Shaping a helical minibinder against a DUF3291 domain-containing protein

We start with a 65-residue minibinder that lays two helices against its target, a DUF3291 domain-containing protein. Every structure and every effect on binding described here is a computer prediction, with nothing measured.

The target sequence: MLRSRWRAGPAAGAQGPVLVAITEFTARNPLHLPGIARAGFALAREWDDLEGAVGVWLWAEPGRRRTGSVSVWTGERAVRGFVRLPAHVAIMRRYRGRGSLSSATWTAERFDEREIWRTAYRRLSRAPEGAAPRP

The starting binder: DDDDDDDDDERKDRIFLRRYRQLIRTIIRLIRLYAATGGSEEELEEKIEEAILAFLEVIFEFQAN

Predicted starting complex, target first:
Amino acid sequence: MLRSRWRAGPAAGAQGPVLVAITEFTARNPLHLPGIARAGFALAREWDDLEGAVGVWLWAEPGRRRTGSVSVWTGERAVRGFVRLPAHVAIMRRYRGRGSLSSATWTAERFDEREIWRTAYRRLSRAPEGAAPRP
Amino acid sequence: DDDDDDDDDERKDRIFLRRYRQLIRTIIRLIRLYAATGGSEEELEEKIEEAILAFLEVIFEFQAN
Repeated sequence: MLRSRWRAGPAAGAQGPVLVAITEFTARNPLHLPGIARAGFALAREWDDLEGAVGVWLWAEPGRRRTGSVSVWTGERAVRGFVRLPAHVAIMRRYRGRGSLSSATWTAERFDEREIWRTAYRRLSRAPEGAAPRP
Repeated sequence: DDDDDDDDDERKDRIFLRRYRQLIRTIIRLIRLYAATGGSEEELEEKIEEAILAFLEVIFEFQAN
């Protein structure tokens, strides 16, 4: 699995509970992966402007035609703002019908970069069935 | 300090686009090669996936810097 470096957002340094969001796209055709990766990195460049964004990793597993993100937010309001972002909506419309999208969220008691990634990696490495959230 | 971050993002985007165009040219050459030699569709798909993997490895490394 390929992973980007952490890209901090304006809420970097949040001390309390955070909301973690995983997004996974499984492409029908591996030829979609470069375009999706480009869109993802272009969107990540806007991360400094996303209110409530703690940060994000992008990831890819090309052998299984999978790519996505692990993002960390101060709460649900911040995630809803991101979901409505025109650049994000445009990506969703462009790749509709070219693969399957899944997402999951959980609350981490505090921001711990290594622990959050370890949990996300464990979830992404399992079969498509959702793993139970950690308490 | 924001100016340095913006310049770095622009450089990374230009590198991405250059590498992406190179990947597309590689994939086109692979398709033409397999059409000309009668290679199996499975072998072509495997070679395309390998090219995409190599591209993404480079991109994820550059985006981390």

The binder's first helix runs along the target's helical residues Leu31, Pro34, Arg38 and Arg45, forming salt bridges from Asp9 to target Arg7 and from Asp13 to target Arg45. The second helix stretches from the target's Pro30, past Pro62 and Phe41, to a strand and the N-terminal loop. Each variant is compared with the parent, meaning the best design so far.

We begin with F55R. The binder's Phe55, in the second helix, rests on the target's Pro34. The mutation is predicted to diminish binding. No reliable pose emerges, but a flexible, charged arginine is probably a poor substitute for an aromatic face against a proline ring.

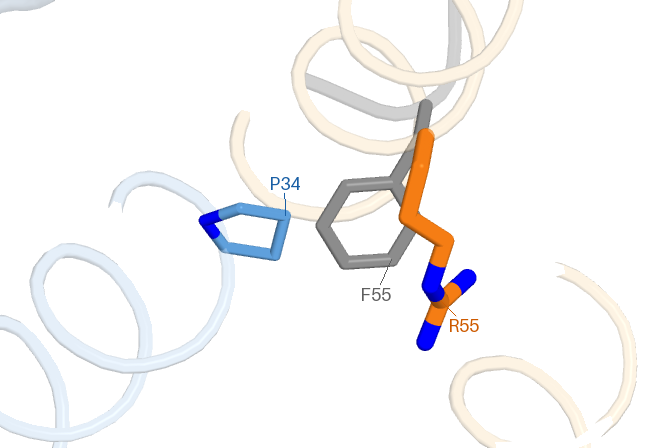
F55R beside target Pro34, with the old side chain in gray, the new one in orange and target residues in blue. Throughout, dashed lines are the polar contacts of just the one model drawn; the text goes by what most predictions agree on, which may be fewer bonds.

Next comes F60I. The binder's Phe60 sits in a pocket formed by the target's loop residues Leu2, Arg3 and Ser4, its helical Phe41, and its strand residues Leu58, Trp59 and Ala60. Predicted binding is much weaker with isoleucine. The binder cannot be placed with confidence; a short, branched side chain presumably leaves much of the pocket empty.

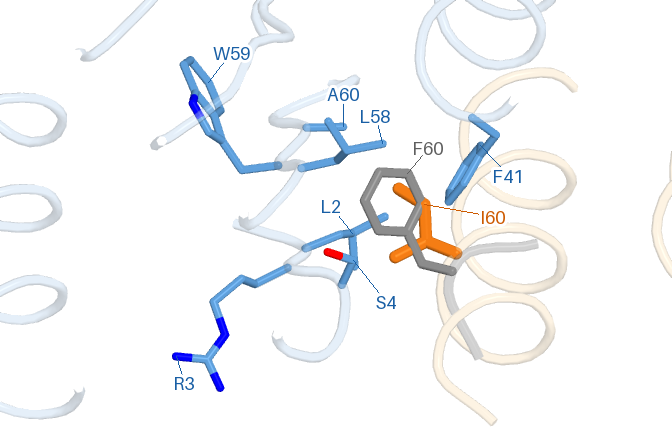
F60I among target residues 2 to 4, Phe41 and residues 58 to 60.

In the first helix, L23T replaces a leucine that leans on the target's Pro34. The calculation disfavors it. The resulting pose is uncertain, though threonine is smaller, more polar and less suited to a helix, any of which could matter.

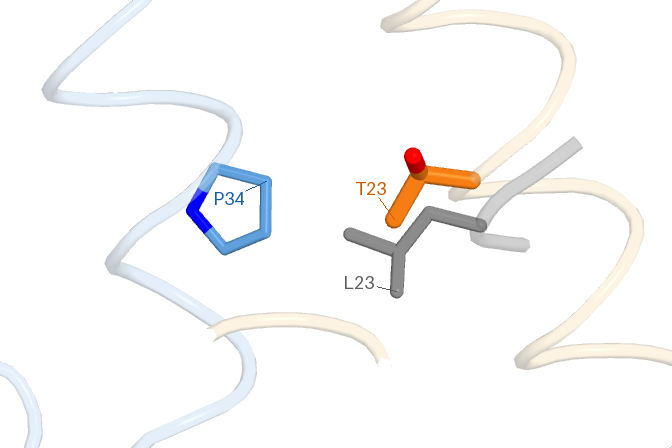
L23T next to target Pro34.

F60L returns to the phenylalanine lying between the target's Phe41, strand and N-terminal loop. It is expected to reduce affinity, though less than isoleucine. Again there is no trustworthy pose. Leucine keeps the hydrophobic character, so the missing ingredient may be the broad, flat ring.

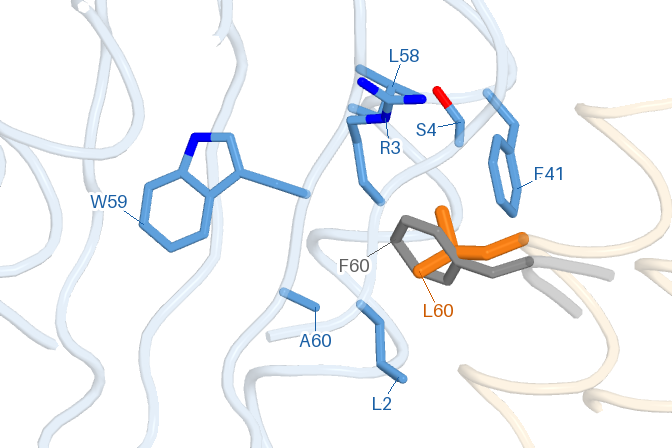
F60L with target Phe41 and the surrounding loop and strand residues.

F60M puts methionine in place of that same pocket-bound phenylalanine. This is predicted to weaken binding. With the pose unresolved, we can only infer that length and flexibility do not make up for an aromatic surface.

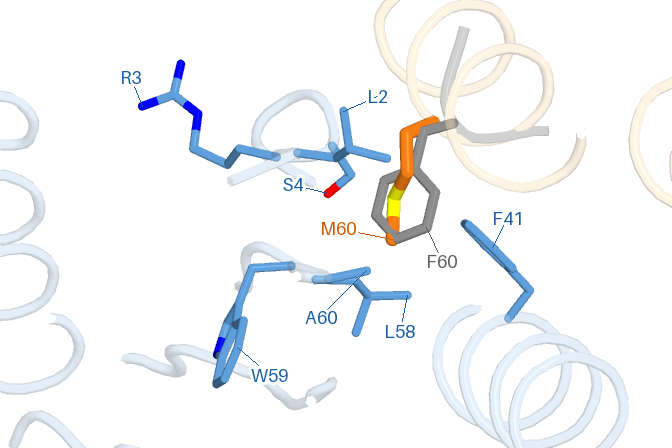
F60M near target Leu2, Phe41, Leu58 and Trp59.

Now consider Y20E, at a first-helix tyrosine that lies against the target's Pro34. Predicted binding is essentially unchanged. Glu20 only grazes the target's Pro34, Gly35 and Arg38, while the binder's Asn65 gains a backbone hydrogen bond to target Arg5. A negative charge near Arg38 may offset the lost packing, although no salt bridge appears.

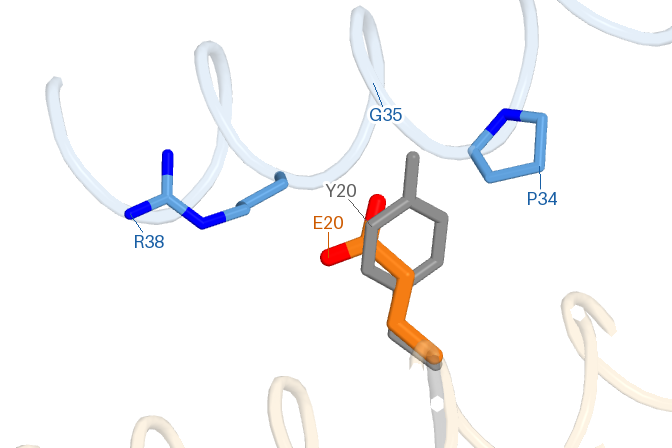
Y20E with target Pro34, Gly35 and Arg38.

E57L changes a second-helix glutamate that contacts the target's Leu2. The calculation strongly disfavors this variant, and yields no dependable pose. Pairing leucine with leucine sounds attractive, but this position may be exposed enough to need a polar tip.

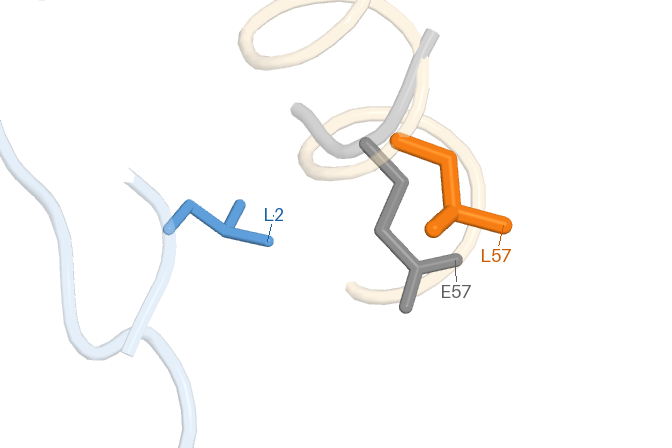
E57L beside target Leu2, with the variant laid onto the parent's pose.

With F60K, lysine replaces the ring that contacts the target's Phe41, Leu58 and Trp59. Affinity is expected to fall sharply. The model settles on no convincing arrangement, plausibly because burying a charge in this largely nonpolar pocket is costly.

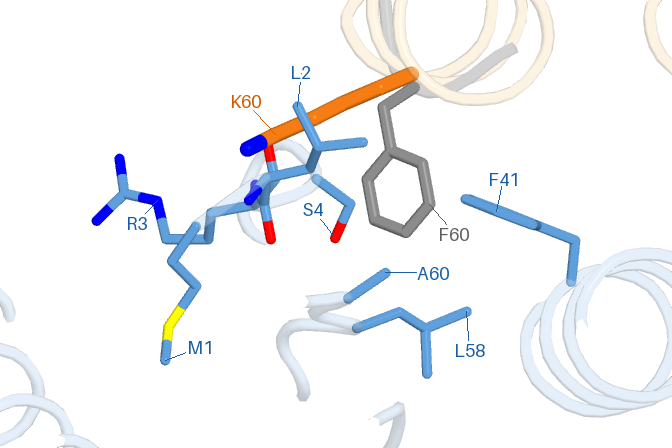
F60K laid onto the parent's pose, with target residues 1 to 4, Phe41, Leu58 and Ala60.

F60W exchanges the same phenylalanine, bordered by the target's loop, helix and strand, for tryptophan. The mutation is predicted to boost binding substantially. Trp60 keeps all of phenylalanine's partners, reaches the target's Ala37 as well, and hydrogen-bonds to the backbone of target Leu58. The larger ring likely fills the pocket better, while its NH supplies a donor that phenylalanine lacks. This variant becomes the parent.

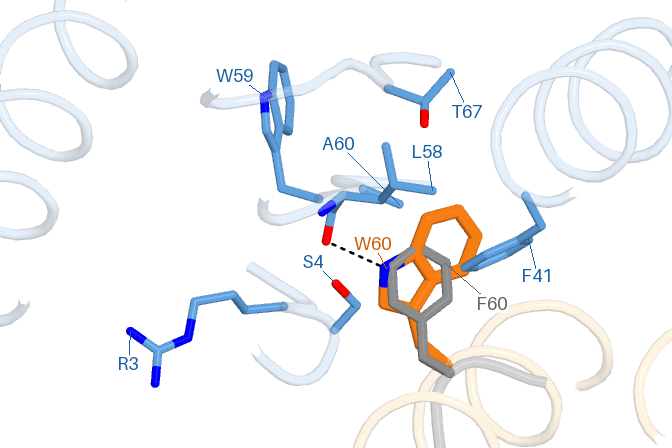
F60W with target Arg3, Ser4, Phe41, Leu58, Trp59, Ala60 and Thr67.

On that background, E10D shortens a first-helix glutamate that has no lasting contact with the target. Predicted binding is far weaker. Asp10 makes no steady contact either, and at the other end of the binder Gln63 loses a backbone hydrogen bond to target Arg5. Aspartate's lower helix propensity might contribute, but the contacts do not really explain the result.

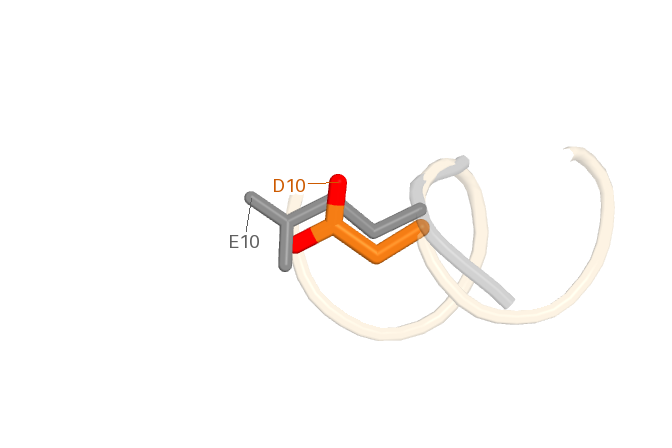
E10D, with no target residue close enough to be drawn.

Q63F alters that glutamine, near the end of the second helix, which packs against the target's Phe41 besides making the backbone bond to Arg5. It is expected to reduce affinity greatly. Phe63 still touches Phe41, but the hydrogen bond is gone. Perhaps the bulky ring displaces the end of the helix.

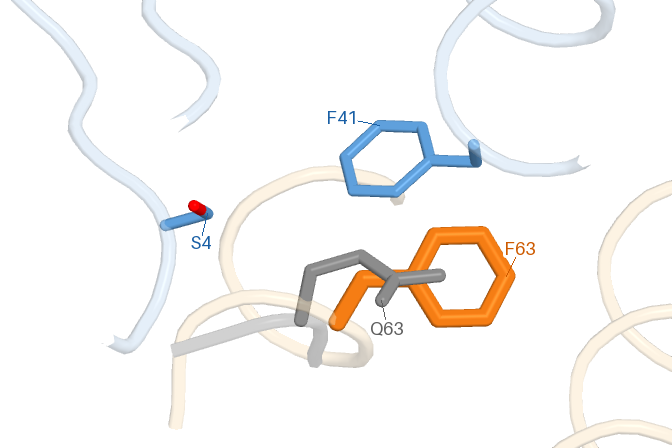
Q63F near target Ser4 and Phe41.

I52V trims one carbon from a second-helix isoleucine that covers the target's Pro30, Leu31 and Pro34. This is predicted to diminish binding. Val52 holds both prolines but loses Leu31, and the binder's Ile59 comes away from target Phe41. The extra reach of isoleucine seems useful for spanning this hydrophobic patch.

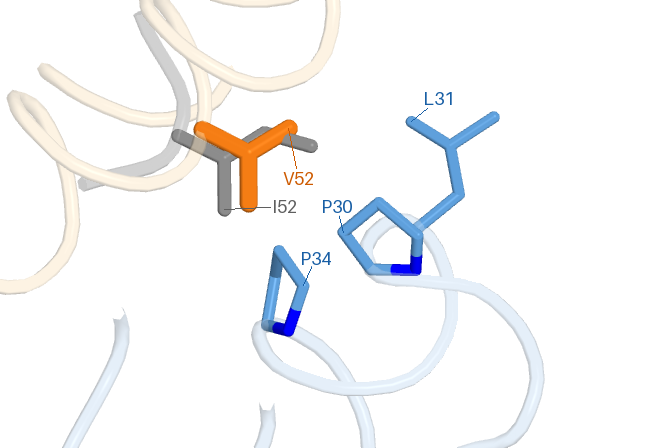
I52V against target Pro30, Leu31 and Pro34.

One residue along, L53I rearranges a side chain that sits on the target's loop residue Pro62. The calculation favors the change. Ile53 touches both Pro62 and Gly63, suggesting that its branching fits the loop more closely. Elsewhere the shifts look unhelpful: the binder's Asp13 and Ile59 stop packing on target Arg45 and Phe41, respectively, and its Asp5 approaches the like-charged target Asp48. The explanation is therefore tentative. The new parent carries F60W+L53I.

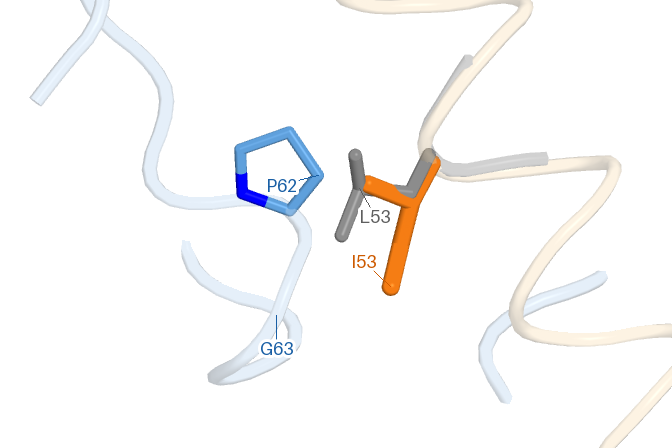
L53I beside target Pro62 and Gly63.

In this parent, the binder's Asp13 forms a salt bridge with the target's Arg38, and D13F puts a phenylalanine there. The mutation is predicted to weaken binding markedly. Phe13 packs on the target's Phe41, Ala42 and Arg45, and neighboring contacts rearrange, with the binder's Phe16 leaving Pro34 for Ala37 and Phe41. The added packing apparently cannot repay the lost charge pair and the disturbance along the helix.

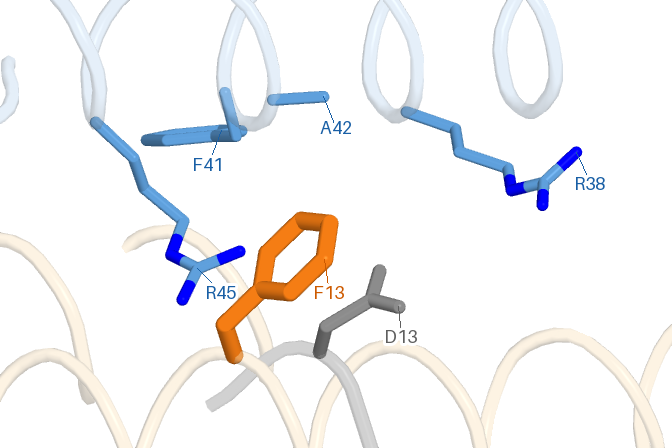
D13F with target Arg38, Phe41, Ala42 and Arg45.

Q63F now appears on the current parent, where Gln63 contacts only the target's Phe41. Predicted binding is weaker. Phe63 finds no steady partner, while the binder's Trp60 loses target Ser4 and its Phe16 loses target Pro34. This parent has no bond from Gln63 to Arg5 to lose, so a poor fit of the ring is the likelier common cause in both backgrounds.

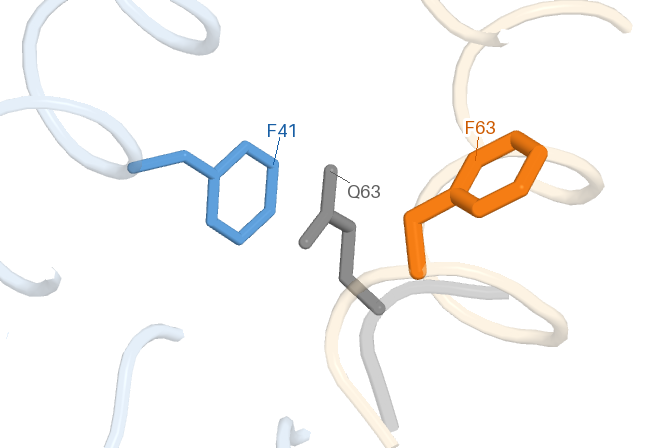
Q63F next to target Phe41.

Y20L revisits the binder's tyrosine on the target's Pro34. The calculation heavily disfavors leucine, and the pose becomes unreliable. Since glutamate was tolerated in an earlier parent, the ring itself may be dispensable. What tyrosine and glutamate share is a polar end, which could suit the neighborhood of target Arg38.

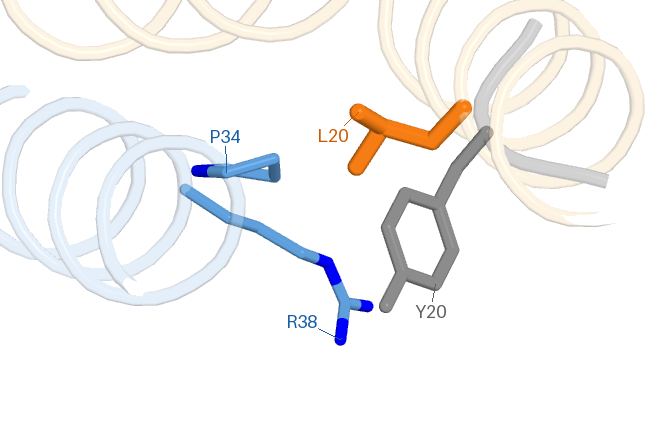
Y20L laid onto the parent's pose, with target Pro34 and Arg38.

E57K reverses the charge of the binder's glutamate beside the target's Leu2. Expected affinity stays about the same, and the parent is retained. Lys57 still packs on Leu2, and the binder's Asp13 regains contact with target Arg45. Taken with the leucine variant, this suggests that a long side chain with a polar tip matters more than the sign of its charge.

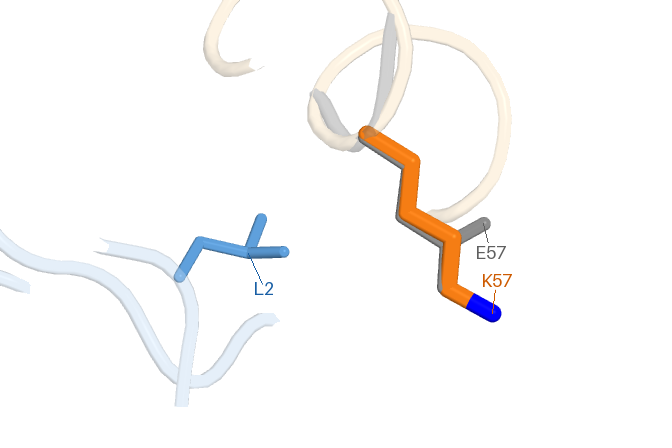
E57K beside target Leu2.

F16W enlarges a first-helix ring that lies across the target's Pro34 and Arg38. It is predicted to diminish binding severely. No credible pose shows us why, but tryptophan may be too bulky to fit against the face of this helix.

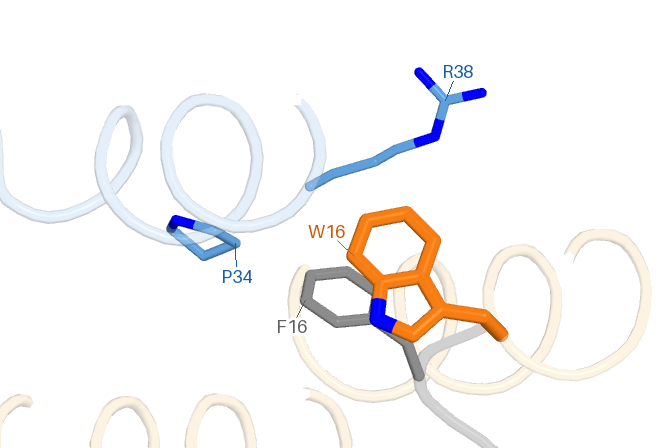
F16W with target Pro34 and Arg38.

The best design overall is thus F60W+L53I, with a confidently modelled interface and much stronger predicted binding than the start.

Its sequence: DDDDDDDDDERKDRIFLRRYRQLIRTIIRLIRLYAATGGSEEELEEKIEEAIIAFLEVIWEFQAN

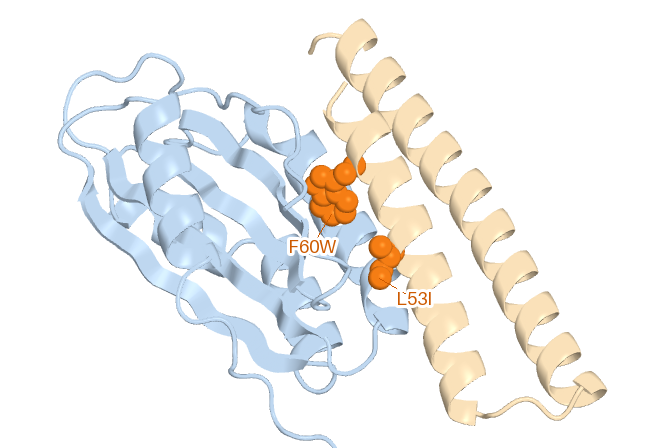
The final complex, with the target in pale blue, the binder in pale orange and the side chains changed by F60W+L53I as orange spheres.

So what does this target want? Above all, the predictions favor a large aromatic at binder position 60, ideally tryptophan, filling the pocket beside target Phe41 and hydrogen-bonding to the Leu58 backbone. They favor hydrophobic cover for the target's prolines: Ile52 over Pro30, Leu31 and Pro34, Phe16 and Phe55 on Pro34, and Ile53 on the Pro62 loop, with Leu23 retained. Around that core they prefer polar side chains, namely Asp13 facing the target's arginines, tyrosine or glutamate at 20, glutamate or lysine at 57, and Gln63.

The calculations argue against aliphatic or charged residues at binder position 60, arginine at 55, smaller side chains at 23 and 52, and tryptophan at 16. They also discourage making positions 13, 20, 57 and 63 more hydrophobic, and shortening Glu10, even though it has no steady contact with the target.